Mutations in a minibinder against a calcineurin-like phosphoesterase domain

The starting design was a 63-residue helical minibinder, and its target was a calcineurin-like phosphoesterase domain-containing protein from Sulfolobaceae. All structures and binding effects described here were computed, and none was measured.

Target sequence: MAIMALITRLPCENSLIEKINSLNVDYVVGLGDVECPQFLRDFYGILGEMDNITTMKYLKNTGKLIESSFLTFSTNFSNITITHFPPRLEYGSLIVRNQILTNSPKIVFHGHSEVQKIYNLGLTKIVSIGSGEKGYYVIYDSNMNEIILKRSSH

Starting design: MFSEREREGFIRRKEELAEEAKEQGSEEAFELAEEYVERMRNLDEEEDPPEIFYELQKRLLEI

The binder sat on the target through its first and third helices. Along helix 1, F10 lay against target E49 and F85, R13 against target M50, and L17 against target N52 and I53, while E20 and Q24 hydrogen-bonded to target T54. Along helix 3, F53 covered target G48 and E49, Y54 met target S69 and F85, and L60 and L61 rested on target M56. Near the binder's N-terminus, F2 and E6 reached the target loop at G92 and Y91.

1. The mutant with M to I at position 1, E to A at position 6 and A to S at position 21 was expected to reduce affinity. Binder E6 had rested against target Y91, whereas M1 and A21 had only grazed the target. Alanine may have been too short to reach that ring, but no reliable complex emerged to check this against.

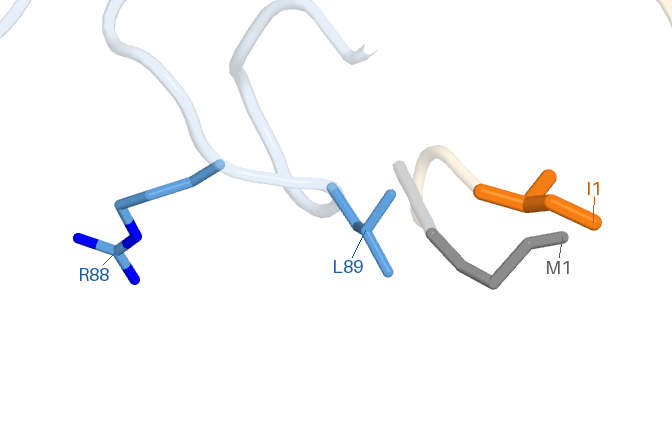
M to I at binder position 1 near target R88 and L89, with the old side chain gray, the new one orange and target residues blue. Throughout, dashed lines are the polar contacts of just the one model drawn; the text counts only contacts that most of the models share.

2. Changing I to V at position 11, D to E at position 48 and Y to E at position 54 was expected to enhance affinity. Binder D48 had skimmed the target loop from G92 to I95, and the longer glutamate formed a salt bridge with target R88. Binder E54 gave up the tyrosine's contact with target F85 but hydrogen-bonded to target S69. V11 had no lasting target contact. Either polar gain could have helped, and all three mutations entered the running best.

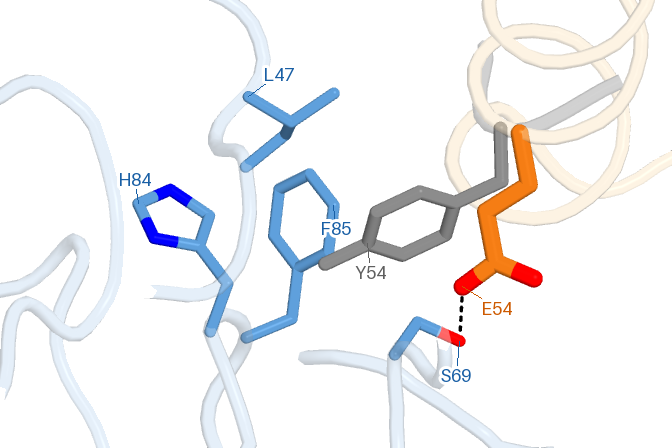
Y to E at binder position 54, with target L47, S69, H84 and F85.

3. A large drop in affinity was expected from M to W at position 1, F to Y at position 10 and I to Q at position 63. Binder F10 had nestled against target E49, F85 and H112, while both terminal residues made only glancing contact. An added hydroxyl might fit poorly in that site, though the mutant could not be placed reliably and the cause stayed open.

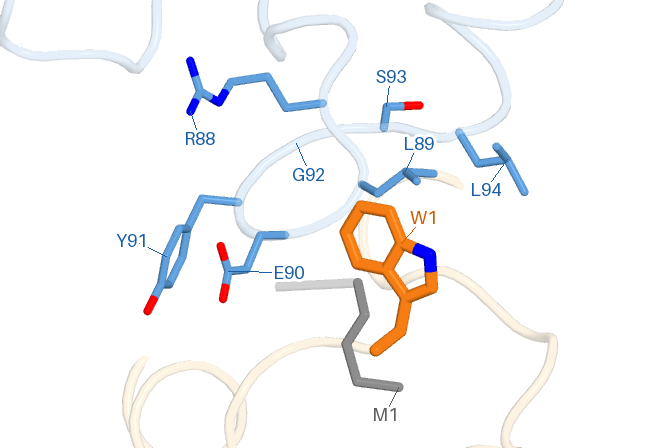
M to W at binder position 1, beside the target stretch from R88 to L94.

4. Together, F to Q at position 2, E to I at position 20 and F to P at position 53 were expected to reduce affinity sharply. No dependable binding arrangement was found. The binder lost rings that had lain against target F85, along with a carboxylate that had bonded to target I53 and T54. Proline could also have distorted helix 3.

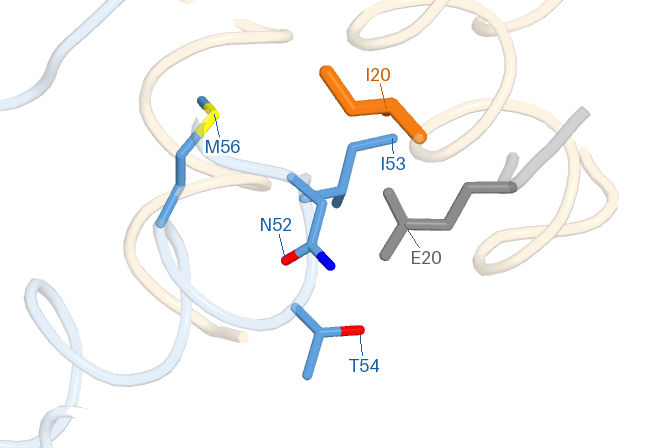
E to I at binder position 20, laid onto the earlier pose, with target N52, I53, T54 and M56.

5. On its own, R to I at position 39 was expected to reduce affinity greatly. Binder R39, in helix 2, had no persistent target contact, and the mutant gave no trustworthy complex. Interface contacts did not explain the loss; the arginine may have supported the binder's own fold.

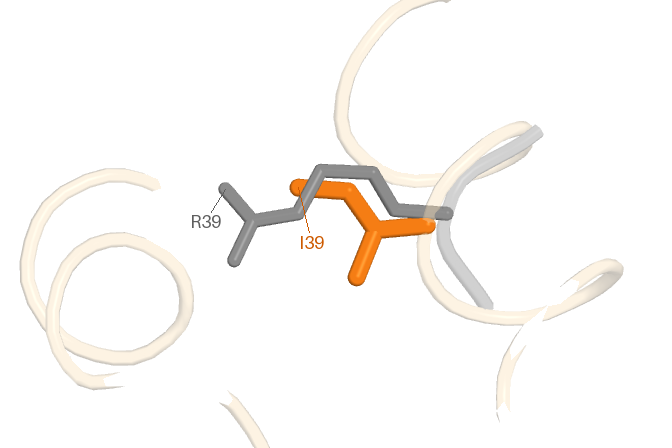
R to I at binder position 39, laid onto the earlier pose, with no target residue close enough to draw.

6. Mutating Q to L at position 24 was expected to leave affinity essentially unchanged. The binder traded a hydrogen bond to target T54 for nonpolar contact with target I53, apparently an even exchange. The running best kept its glutamine.

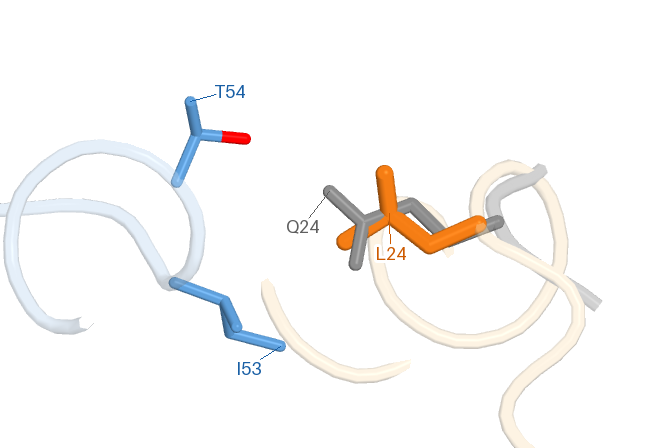
Q to L at binder position 24, with target I53 and T54.

7. The single mutation F to H at position 53 was expected to enhance affinity greatly. The binder's phenylalanine had lain against target G48, E49 and F85. Histidine stayed against E49 and hydrogen-bonded to its backbone. A ring able to satisfy a polar backbone group plausibly suited this loop in this design, and H53 was carried forward.

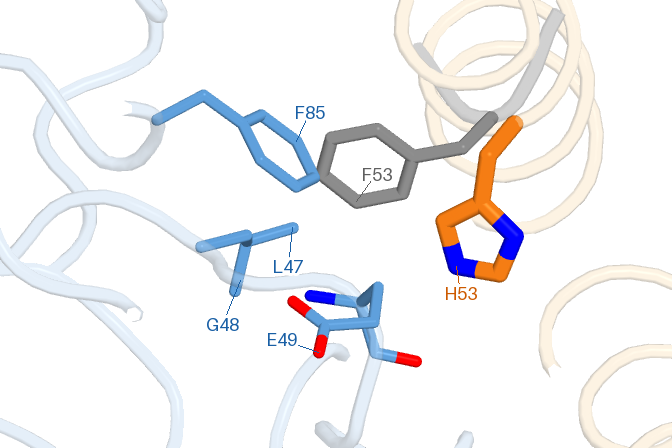
F to H at binder position 53, with target L47, G48, E49 and F85.

8. Higher affinity was expected for K to I at position 14 combined with Q to L at position 24. Binder L24 again exchanged the bond to target T54 for contact with target I53. Position 14 had no regular target contact before or after, but binder E48 gained a hydrogen bond to the backbone of target L94. Since L24 alone had been neutral earlier, I14 may have acted indirectly, or the histidine now at binder position 53 may have mattered. Both mutations were kept.

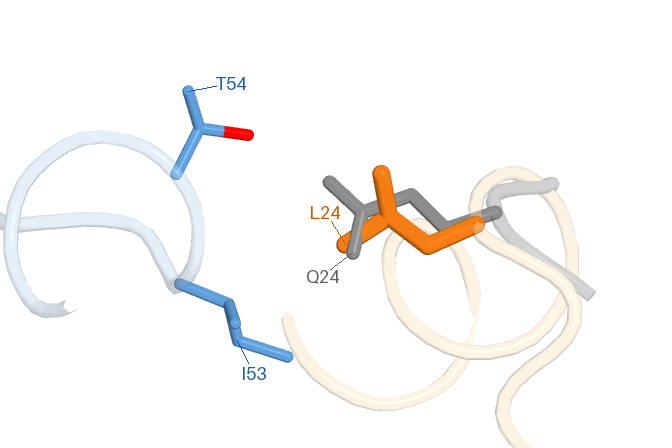
Q to L at binder position 24, beside target I53 and T54.

9. Little change in affinity was expected from A to M at position 29, P to S at position 50 and H to F at position 53. Binder M29 newly reached target I53, and S50 touched target F85 as proline had. Binder F53 lacked the bond to the target E49 backbone, but binder R13 now bonded there and E6 bonded to the target Y91 backbone. These gains may have offset the loss. The running best stood.

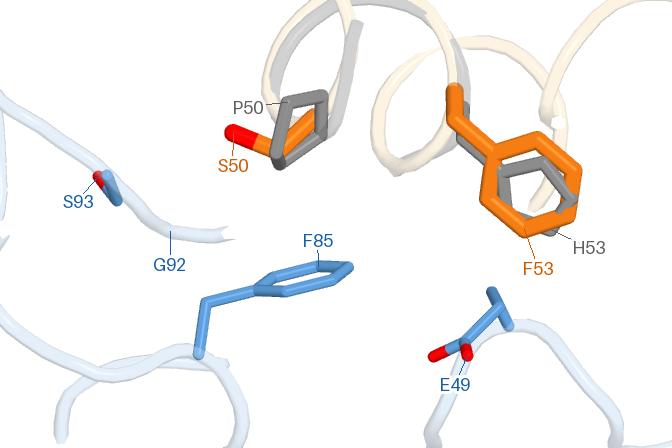
P to S at binder position 50 and H to F at position 53, with target E49, F85, G92 and S93.

10. The combination of F to I at position 10, E to Q at position 20 and E to L at position 51 was expected to reduce affinity substantially. Binder I10 no longer held target E49 or F85, and binder H53 lost its backbone hydrogen bond. Binder Q20 kept its bonds to the target I53 backbone and T54 side chain but missed the T54 backbone, while L51 still touched target I95. The missing ring and the weakened polar anchor were both plausible causes.

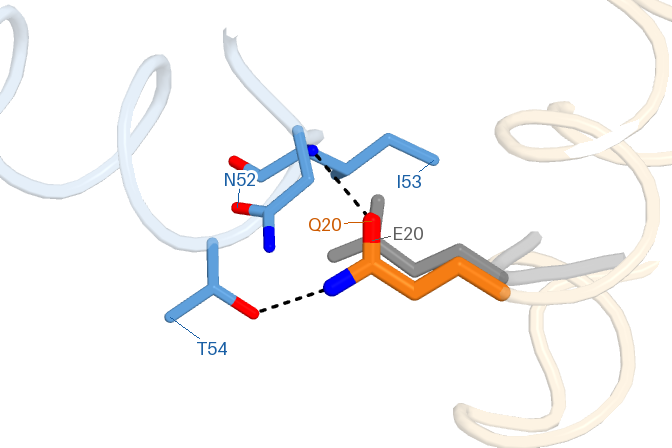
E to Q at binder position 20, with target N52, I53 and T54.

11. With E to D at position 48, E to Q at position 51 and H to F at position 53, affinity was expected to stay about level. Binder D48 preserved the hydrogen bonds to target S93 and the L94 backbone, and Q51 stayed against target I95. Binder R13 again bonded to the target E49 backbone in place of histidine, which suggested that this bond could come from either helix. None of these mutations was kept.

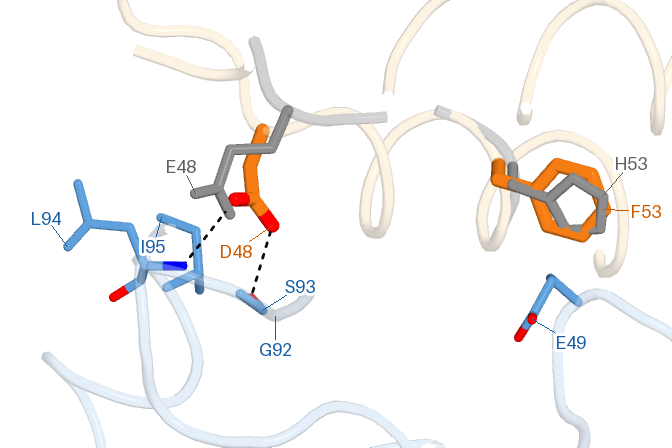
E to D at binder position 48 and H to F at position 53, with target E49 and G92 through I95.

12. Mutating E to K at position 48 and L to F at position 60 was expected to reduce affinity. Binder K48 only brushed target L94, losing the bonds to that backbone and to target S93. Binder F60 kept the contact with target M56 and added target I53. The charge reversal seemed the likelier cause, since lysine cannot accept hydrogen bonds as a carboxylate does.

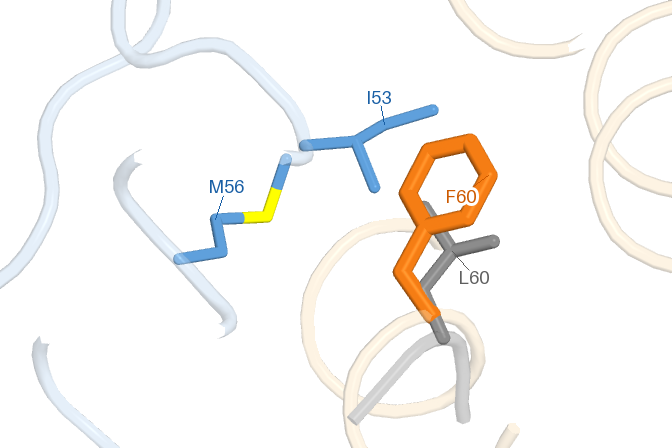
L to F at binder position 60, with target I53 and M56.

13. Much lower affinity was expected after E to Q at position 20, L to I at position 61 and E to K at position 62. The mutant had no convincing placement on the target. Binder L61 had lain against target M56 and K60, while E62 had no sustained contact. Loss of the carboxylate at binder position 20 was again a suspect, although the other mutations could have contributed.

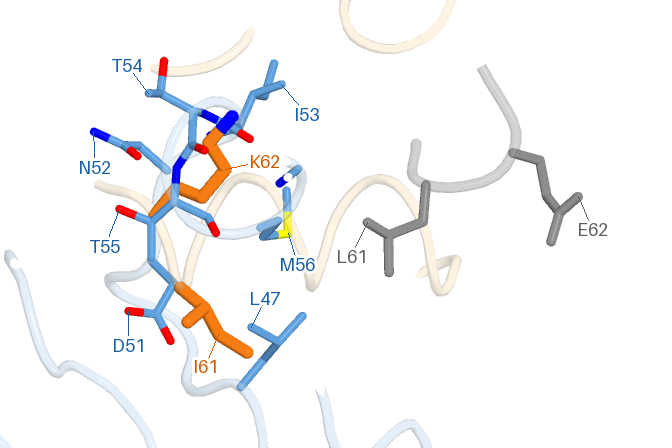
L to I at binder position 61 and E to K at position 62, laid onto the earlier pose, with target L47 and D51 through K57.

14. By itself, A to M at position 29 was expected to have no appreciable effect on affinity. The longer side chain reached from binder helix 2 to target I53, but this added contact was evidently not enough. The running best retained alanine.

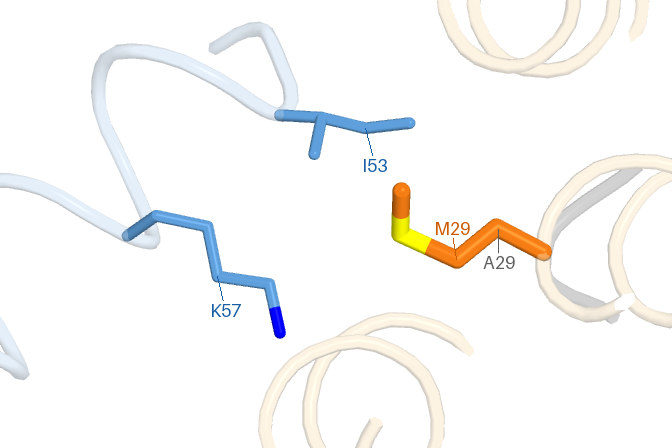
A to M at binder position 29, with target I53 and K57.

15. The mutant carrying E to R at position 23, A to M at position 29 and P to S at position 50 was expected to enhance affinity. Binder M29 met target I53, S50 stayed against target F85, and R23 made no lasting contact. The other gains lay at the binder's N-terminus, where M1 formed backbone-to-backbone hydrogen bonds with target Y91 and G92, and S3 settled against Y91. The mutations may have let that segment seat more closely, though no single one could be credited. This mutant became the running best.

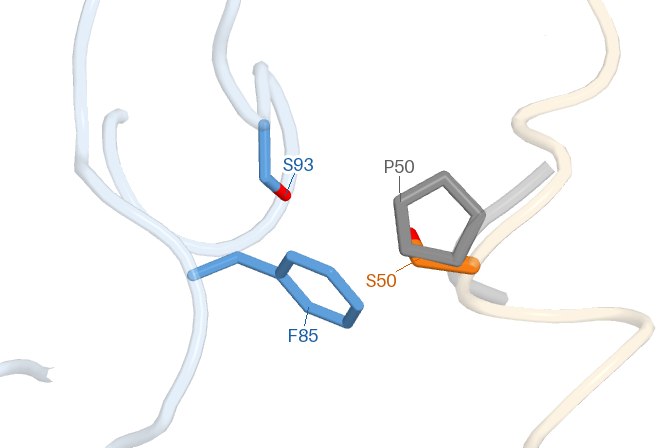
P to S at binder position 50, with target F85 and S93.

16. A fall in affinity was expected for F to H at position 2 with L to Q at position 24. Binder F2 had lain against target F85, G92 and S93, with a backbone bond to G92. H2 held none of these, and binder M1 lost its backbone bonds to the same loop. Binder Q24 regained the bond to target T54. As the swap at position 24 had been neutral earlier, release of the N-terminus was the more probable cause.

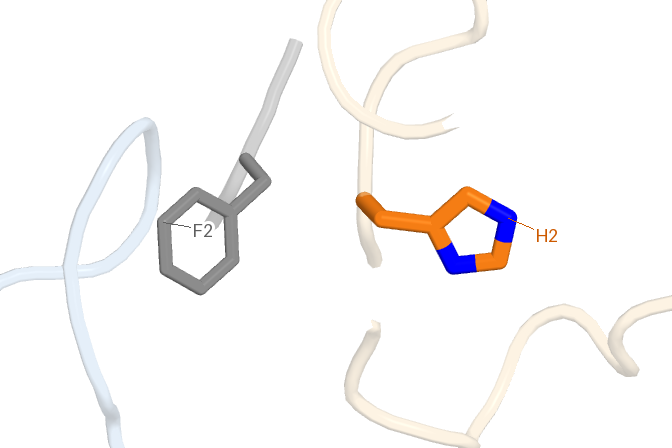
F to H at binder position 2, with the old binder laid onto the new pose and no target residue close enough to draw.

17. Changing F to M at position 2, E to Q at position 54 and L to Y at position 61 was also expected to reduce affinity. The binder's N-terminus again let go, suggesting that a flexible hydrophobic chain could not replace the phenyl ring. Binder Q54 lost the bond to target S69. Binder Y61 reached additional target residues, L47 and L65, and binder E62 paired with target K60 but came near the like charge of target E67.

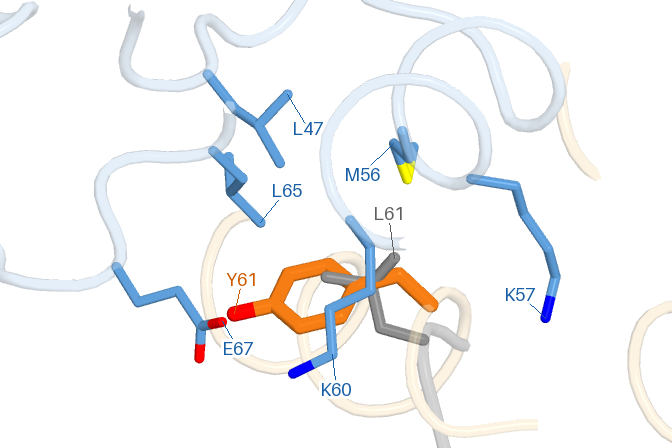
L to Y at binder position 61, with target L47, M56, K57, K60, L65 and E67.

18. Affinity was expected to fall steeply with E to A at position 20, E to Q at position 54 and L to I at position 60. Binder A20 lost the hydrogen bonds to target I53 and T54, and Q54 again failed to bond to target S69. Binder I60 kept target M56 but lost target I53 and the backbone bond to target K57. Losing polar anchors on both helices probably mattered, although their shares could not be separated.

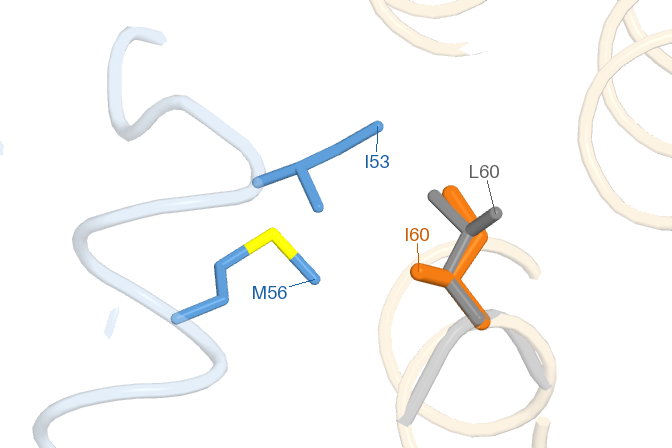
L to I at binder position 60, with target I53 and M56.

The best design overall was mutant 15, which accumulated the mutations of mutants 2, 7, 8 and 15. It had a confidently predicted interface and was expected to bind far more tightly than the starting design.

Final design: MFSEREREGFVRRIEELAEEAKRLGSEEMFELAEEYVERMRNLDEEEEPSEIHEELQKRLLEI

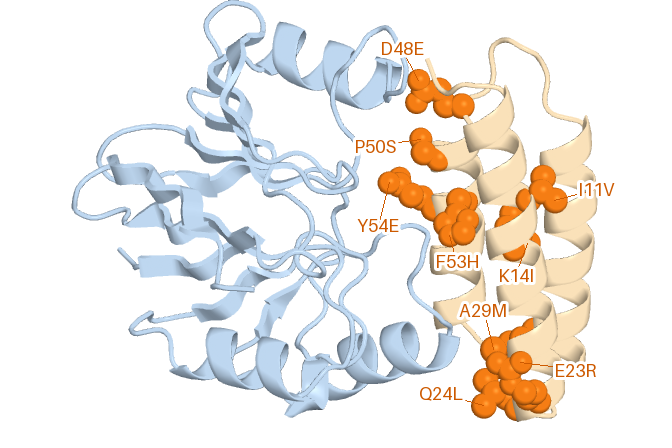
The final complex, with the target pale blue, the binder pale orange and side chains that differ from the start as orange spheres.

The predictions favored a binder that offered hydrogen bonds to the target's exposed backbone and hydroxyl groups. Glutamate at binder position 20 held target I53 and T54, and every mutant replacing it fared far worse, though always alongside other mutations. Glutamate at position 54 suited target S69, and either acidic residue at position 48 suited target S93 and L94. Histidine at position 53 gave the clearest single gain, although phenylalanine was tolerated in mutants where binder R13 bonded to the target E49 backbone instead.

Around these anchors, the predictions favored phenylalanine at binder positions 2 and 10 against target F85, an N-terminal backbone paired with the target loop from L89 to G92, and leucine at positions 60 and 61 over target M56. Extra nonpolar contact with target I53 from position 24 or 29 did little alone. Changes to avoid, mostly inferred from combined mutations, were removing the charge at positions 20 and 54, reversing it at position 48, and replacing either phenylalanine. Isoleucine in place of binder R39 was also strongly disfavored, even though that position lay away from the interface.